Side-chain substitutions in a minibinder against a STAS/SEC14 domain-containing protein

The starting design was a 64-residue, two-helix minibinder modelled against a STAS/SEC14 domain-containing protein from Rhodospirillaceae. All structures and outcomes described here were computed, and none was tested experimentally.

Target sequence: MDVITERCGEITLTVSDRVLSDGRPVLLFTVSGEVTSAAFAHCLERVAGHGVLSPRCRAILDIAASTRRTDVDGLFHQADVLARARVKHLSVCYLSDTEATAALVPLVAEVFQRAGVRTDIHICQTLDDALAWMETLP

Starting binder sequence: MKKLEELFPEIEREIKKRTKRVVKLARASKGKSSDKSRKKLKKELQELLELIDKLWDLEAKLRR

Co-folded model of the target and the binder:
């Protein structure tokens, strides 16, 4: 796919793809700037408009997931974007190995699942480790 | 990090406790449109997210 770049507020979100050994696609989200859940949700909505979100979505998030200001409405907005894009099963790996990220992960999973998006979340330090994890998933 | 976990055990303990409560609220209220149930979930989740932001800020200070 062509690289998608969206800017919302103080962040820039870039989306590209990688391909697993069996040809399954994985979206790589690269985020720069002062990340909030609200700004990310707006960027994600624009990405969904490009039609790249599939019912079975695999995503790697290269963000400072230590970005601050995770608010409830922003998180629910992200879930609504995924649901409206008809994502049924999301597997996502965060490239951020911090205690704050580890604490956030189960909350994200519950909010997304409440919106009807089955969600698997993993935390890795490197892109190679994230791709290796994706290889283990159906 | 081990030192961070040792310095902030109360924050981590509170996050773990509140996470269990939020997960229960989210699963019990799934698909429900009750204003009271939804407001309680949002309030509990927002307070928990603020604690996680605090933990993030503390971790960032230790990395500098």

The binder's second helix made most of the contacts. Its L45, L48, L49 and I52 covered a largely nonpolar target surface that included V72, A100, A103 and L107, while its Q46 and E59 hydrogen-bonded to the target backbone. On the first helix, R27 formed a salt bridge with target E110. Each round was compared with the baseline, the best design up to that point.

Round 1. Of the starting design and the L41I/L55F variant, the starting design was predicted to be by far the better binder. Binder L41 had rested against target R114, whereas I41 only grazed R114 and F76. F55 kept the leucine's contacts with target E99 and A100. Branching near the backbone at 41 or a bulky ring at 55 may have fitted poorly, and neither was kept.

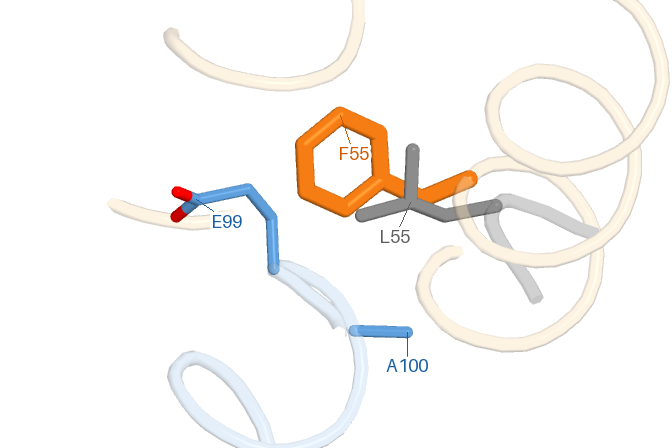
L55F beside target E99 and A100, with the old side chain in gray, the new one in orange and target residues in blue. These views use one predicted model apiece and draw its polar contacts as dashes; some don't hold up in repeat predictions, and the text doesn't count them.

Round 2. With E5R and L45M introduced, the predicted verdict for binding was essentially no change. R5 removed a like-charge pairing with target E99 but found no stable partner. The flexible M45 retained target V72 and L107 and also reached F76 and V111. The wider contact brought no net gain, and the starting design remained the baseline.

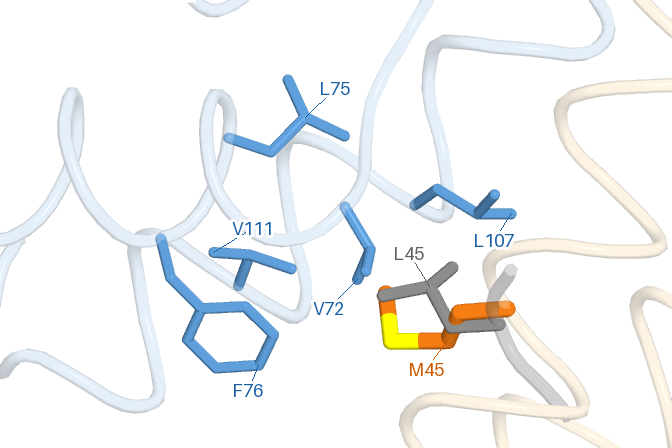
L45M with target V72, L75, F76, L107 and V111.

Round 3. Given K42R and D53N, predicted binding rose. R42 preserved the salt bridge to target D73 and the contact with V72, while binder L45 took over contact with F76. D53 had scarcely reached the target, but N53 lay against R69 and hydrogen-bonded to the T70 backbone. An amide can donate a hydrogen bond where a carboxylate cannot, which may explain the gain. Both substitutions entered the baseline.

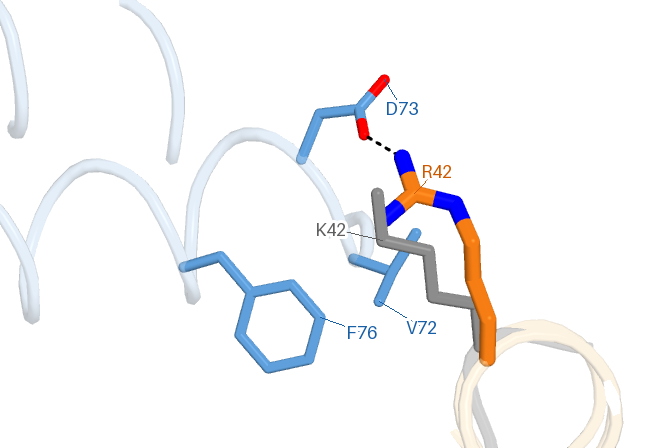
K42R with target V72, D73 and F76.

Round 4. When L49W and L55I were applied, predicted binding went down sharply, and the model could not place the binder reliably. L49 had fitted against target T70, D71 and V72, and L55 against E99 and A100. Tryptophan may have been too large, or isoleucine the wrong shape. The pair was discarded.

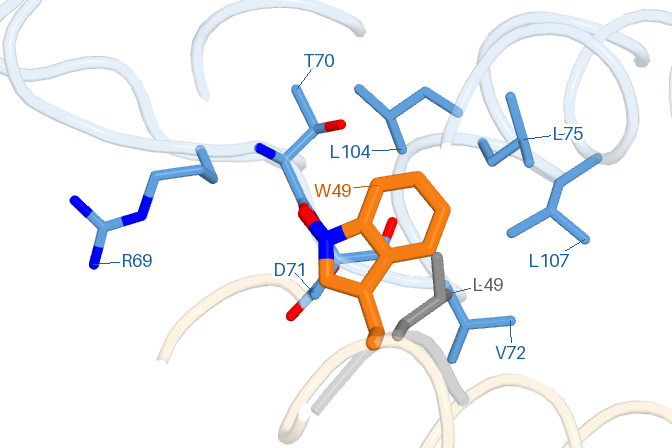
L49W with target R69, T70, D71, V72, L75, L104 and L107.

Round 5. The T19I/W56R variant showed reduced binding in the prediction and was set aside. I19 turned a marginal contact into nonpolar packing with target A103, P106 and L107. R56 kept target T67 and A100 but lost the tryptophan's contact with R68. A positive charge near that arginine may have outweighed the added packing.

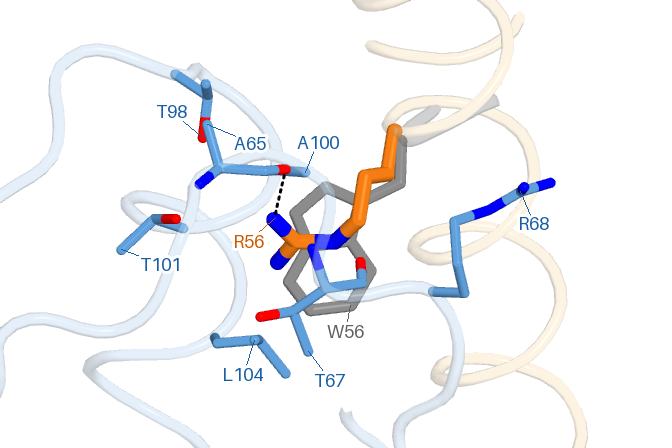
W56R with target A65, T67, R68, T98, A100, T101 and L104.

Round 6. After V22L and Q46H, modelled binding moved downward, so the baseline stood. L22 made firmer contact with target L107 than valine had. H46, however, lost the glutamine's hydrogen bond to the target V72 backbone and hardly met that residue, a plausible cause of the decline.

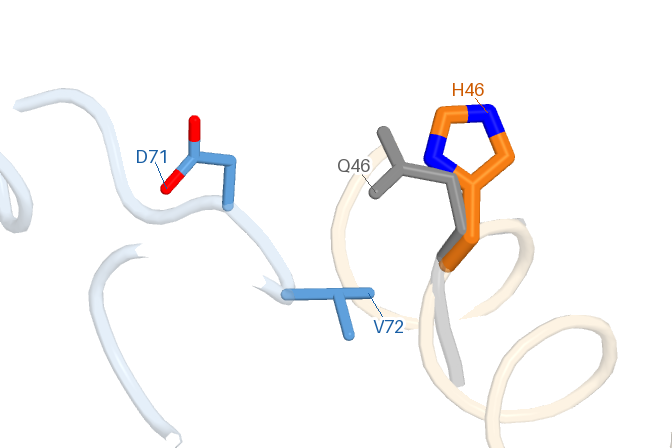
Q46H with target D71 and V72.

Round 7. Between the baseline and the R27Y/Q46R variant, the model favored the baseline. The uncharged Y27 gave up the salt bridge to target E110. R46 still touched target V72 but, like histidine, missed its backbone. Either loss could have mattered, although the repeated result suggested that glutamine's length and amide suited position 46.

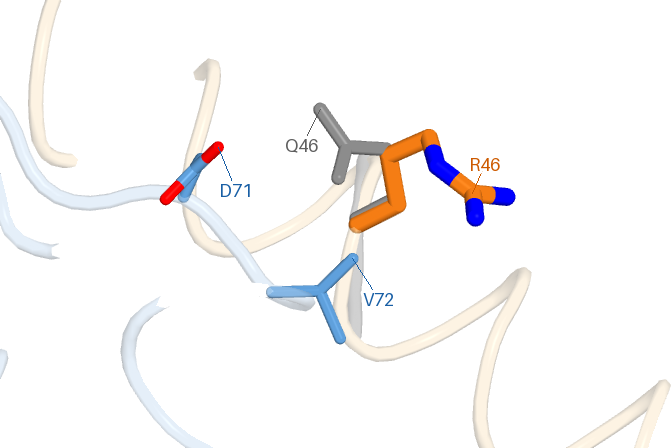
Q46R with target D71 and V72.

Round 8. Introducing V23L and R42V brought no appreciable change in predicted binding, and neither was adopted. L23 lay against target E110 as valine had. The short V42 lost the salt bridge to target D73 and only brushed V72 and F76, suggesting that this ion pair was dispensable.

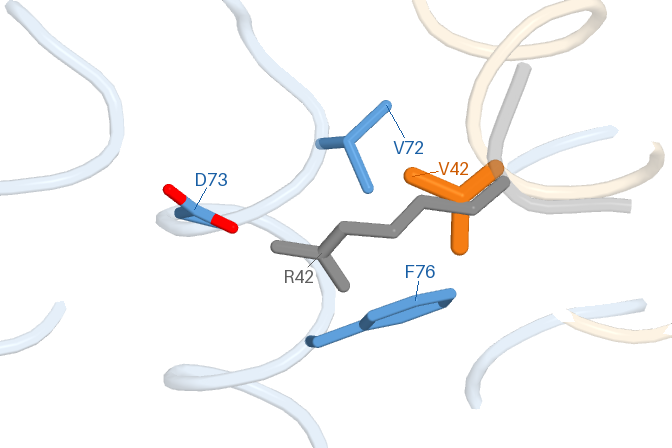
R42V with target V72, D73 and F76.

Round 9. With L45F and I52E, predicted binding dropped steeply, no dependable binding arrangement emerged, and the baseline was retained. L45 had contacted target V72, F76 and L107, and I52 had covered A100, A103 and L104. Burying a glutamate on that nonpolar patch would probably be costly, and a rigid ring at 45 may have crowded a site that accepted methionine.

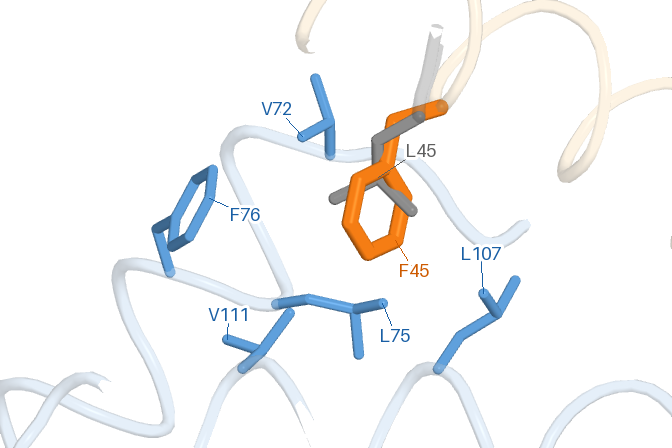
L45F with target V72, L75, F76, L107 and V111.

Round 10. Applying S29A and W56G left predicted binding roughly flat, and the baseline unchanged. A29 could not make the serine's hydrogen bond to target R114. G56 lost the tryptophan's contacts with target T67 and R68 and kept only a trace of that with A100. Despite its size, W56 apparently contributed little.

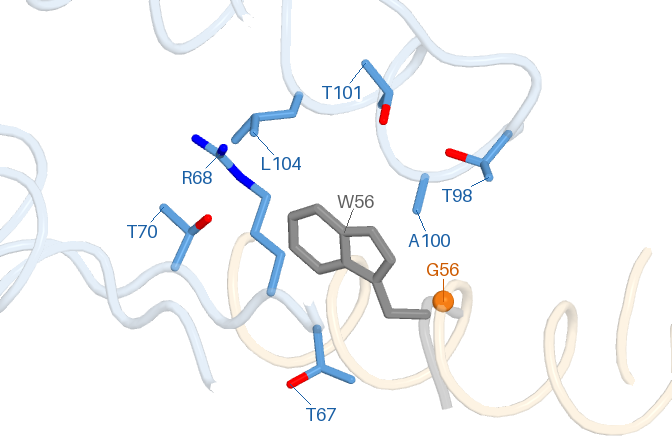
W56G with target T67, R68, T70, T98, A100, T101 and L104.

Round 11. The S29D/L49M/W56K variant showed greatly reduced predicted binding and was not kept. D29 replaced a hydrogen bond to target R114 with a salt bridge. M49 added target L75 to the leucine's contacts, and K56 lost T67 but hydrogen-bonded to the R68 backbone. These contacts did not explain the loss, although the variant again altered L49 and placed a positive charge near R68.

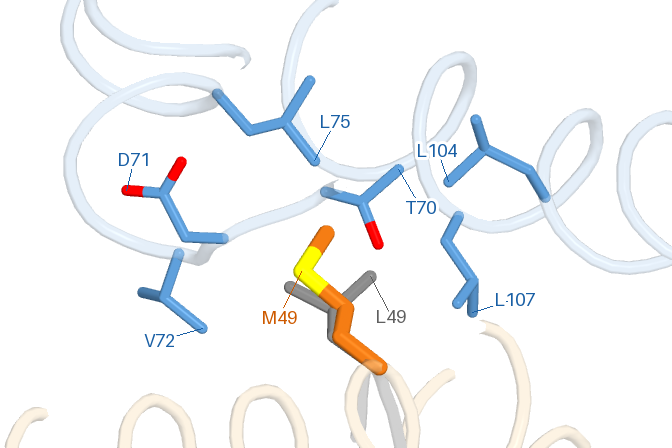
L49M with target T70, D71, V72, L75, L104 and L107.

Round 12. Following P9A and A26S, modelled binding moved upward, and both were carried forward. Position 9 had no lasting target contact in either form. A26 had only skimmed target E110 and R114, whereas S26 hydrogen-bonded to both, though binder V23 and R27 no longer packed against E110. A small hydroxyl probably suited this charged pair, but removing a helical proline may also have helped.

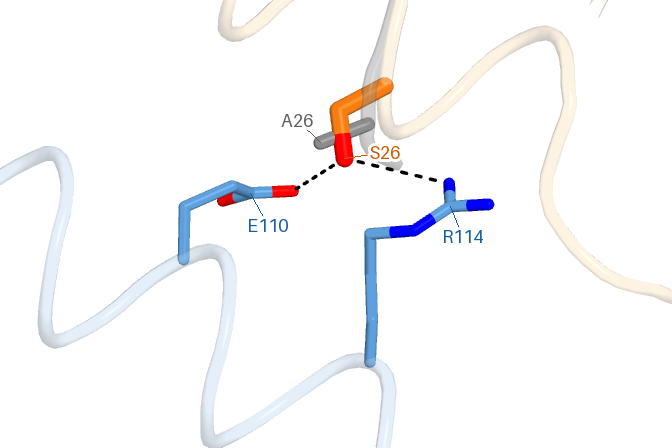
A26S with target E110 and R114.

Round 13. Of the baseline and the G31A/R38E/R63K variant, neither was predicted to bind appreciably better, so the baseline stayed. Binder loop position 31 remained clear of the target. E38 gained a salt bridge to target R114, while binder S29 lost its hydrogen bond there. K63 gave up the arginine's salt bridge and hydrogen bond to target D97. Gains and losses may have cancelled.

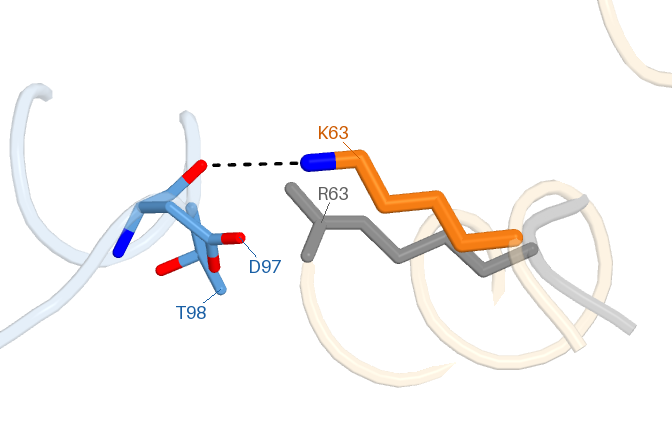
R63K with target D97 and T98.

Round 14. With M1N, K20P and W56G introduced, the predicted verdict was improvement, and this variant became the baseline. Positions 1 and 20 made no persistent target contact before or after. G56 lost the contact with target R68 and most of that with A100, which binder L55 also released. The contacts did not account for the gain, and W56G had been neutral alongside S29A in round 10.

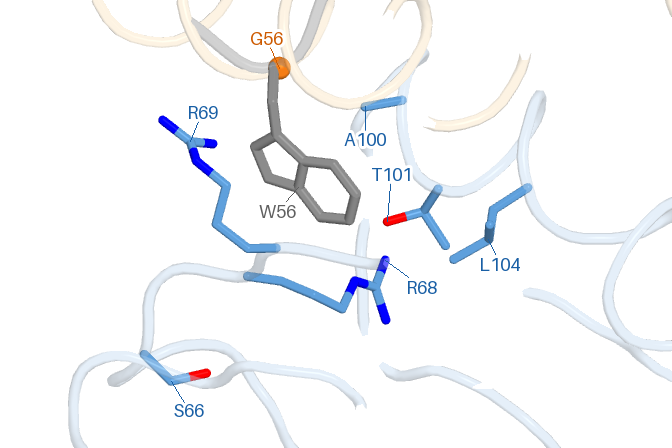
W56G with target S66, R68, R69, A100, T101 and L104.

Round 15. Given L41F and D57E, predicted binding stayed about level, and neither was retained. F41 kept target R114 and reached F76, but binder L45 lost F76, so one contact seemingly replaced another. The longer E57 did not maintain the aspartate's salt bridge to target R69.

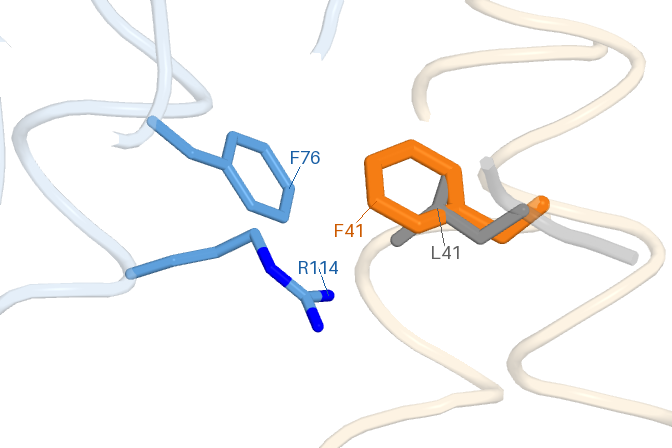
L41F with target F76 and R114.

Round 16. When L49Y, N53T and R63P were applied, predicted binding went down, and the baseline held. Y49 extended to target L75, L104 and L107, while binder L45 lost L107. T53 lost the hydrogen bond to the target T70 backbone, and P63, a poor helix former, lost the bonds to D97. Any of these could have contributed, but as with methionine, wider contact at 49 accompanied a poorer result.

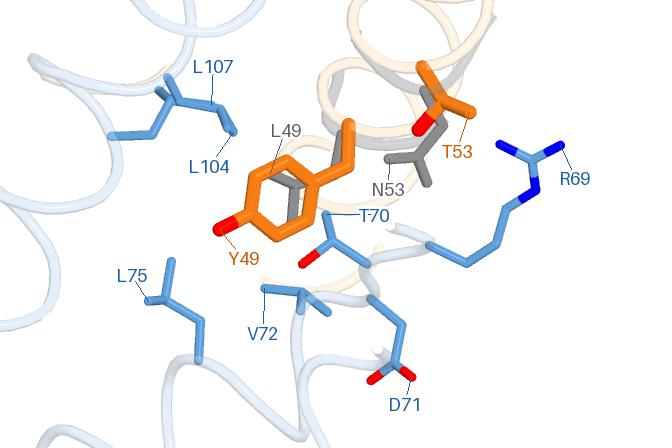
L49Y and N53T with target R69, T70, D71, V72, L75, L104 and L107.

Round 17. The F8K/L41F variant showed nearly unchanged predicted binding and was not adopted. F8 had leaned on target E99, and K8 hardly reached it despite the complementary charge. F41 again took over target F76 from binder L45, while binder L55 regained A100.

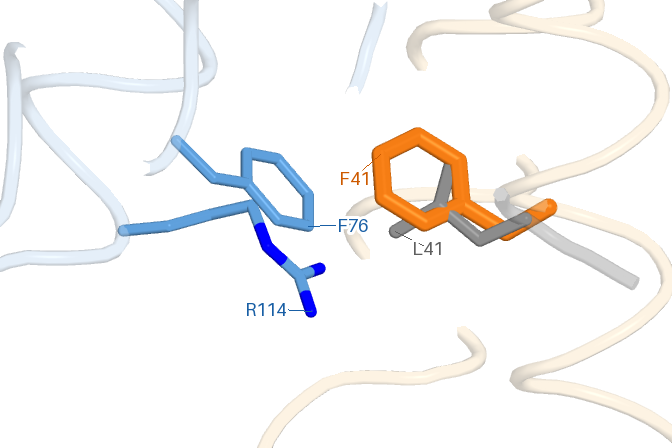
L41F with target F76 and R114.

Round 18. After R38E, L41F and D57E, modelled binding moved neither up nor down to any real extent, leaving the baseline in place. E38 turned a glancing contact with target R114 into a salt bridge, F41 touched both F76 and R114, and E57 this time kept the bridge to R69. Extra contacts around R114 apparently added little.

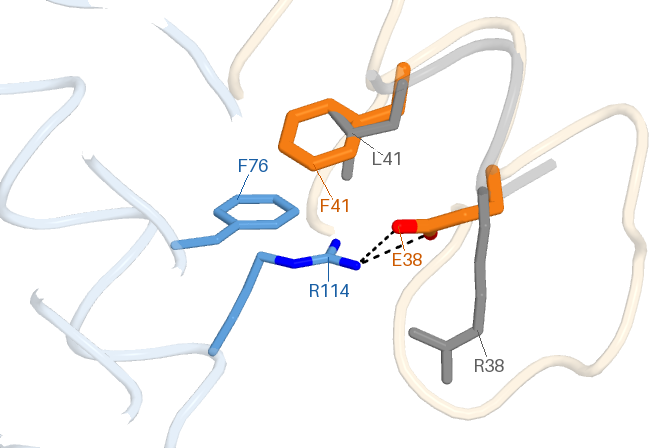
L41F and R38E with target F76 and R114.

The best design overall came from round 14 and carried M1N, P9A, K20P, A26S, K42R, D53N and W56G. It was predicted to bind far better than the starting design, with a confidently modelled interface.

Final binder sequence: NKKLEELFAEIEREIKKRTPRVVKLSRASKGKSSDKSRKKLRKELQELLELINKLGDLEAKLRR

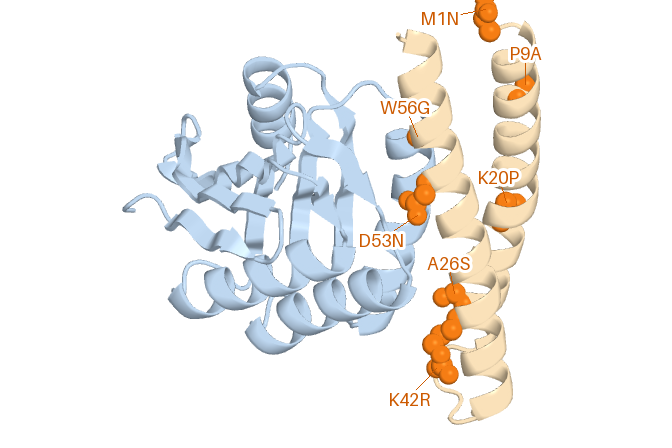
The final complex, with the target in pale blue, the binder in pale orange and side chains that differ from the start as orange spheres.

Because substitutions were made in groups, individual effects remain inferences. The predictions favor an aliphatic core on the binder's second helix: leucine or methionine at 45 and leucine at 48 against target L107, leucine at 49 against T70 to V72, isoleucine at 52 over A100, A103 and L104, and leucine at 55 beside E99. Around this core they favor hydrogen bonding, with Q46 to the target V72 backbone, N53 to the T70 backbone and a small hydroxyl at 26 to E110 and R114. Binder E59 held the E99 and A100 backbone and R27 paired with E110, while salt bridges from 38, 42, 57 and 63 appeared optional. Position 56 needed no side chain. The predictions argue against replacing Q46, L49 or L55, and against an aromatic ring at 45, an acid at 52 or a positive charge at 56.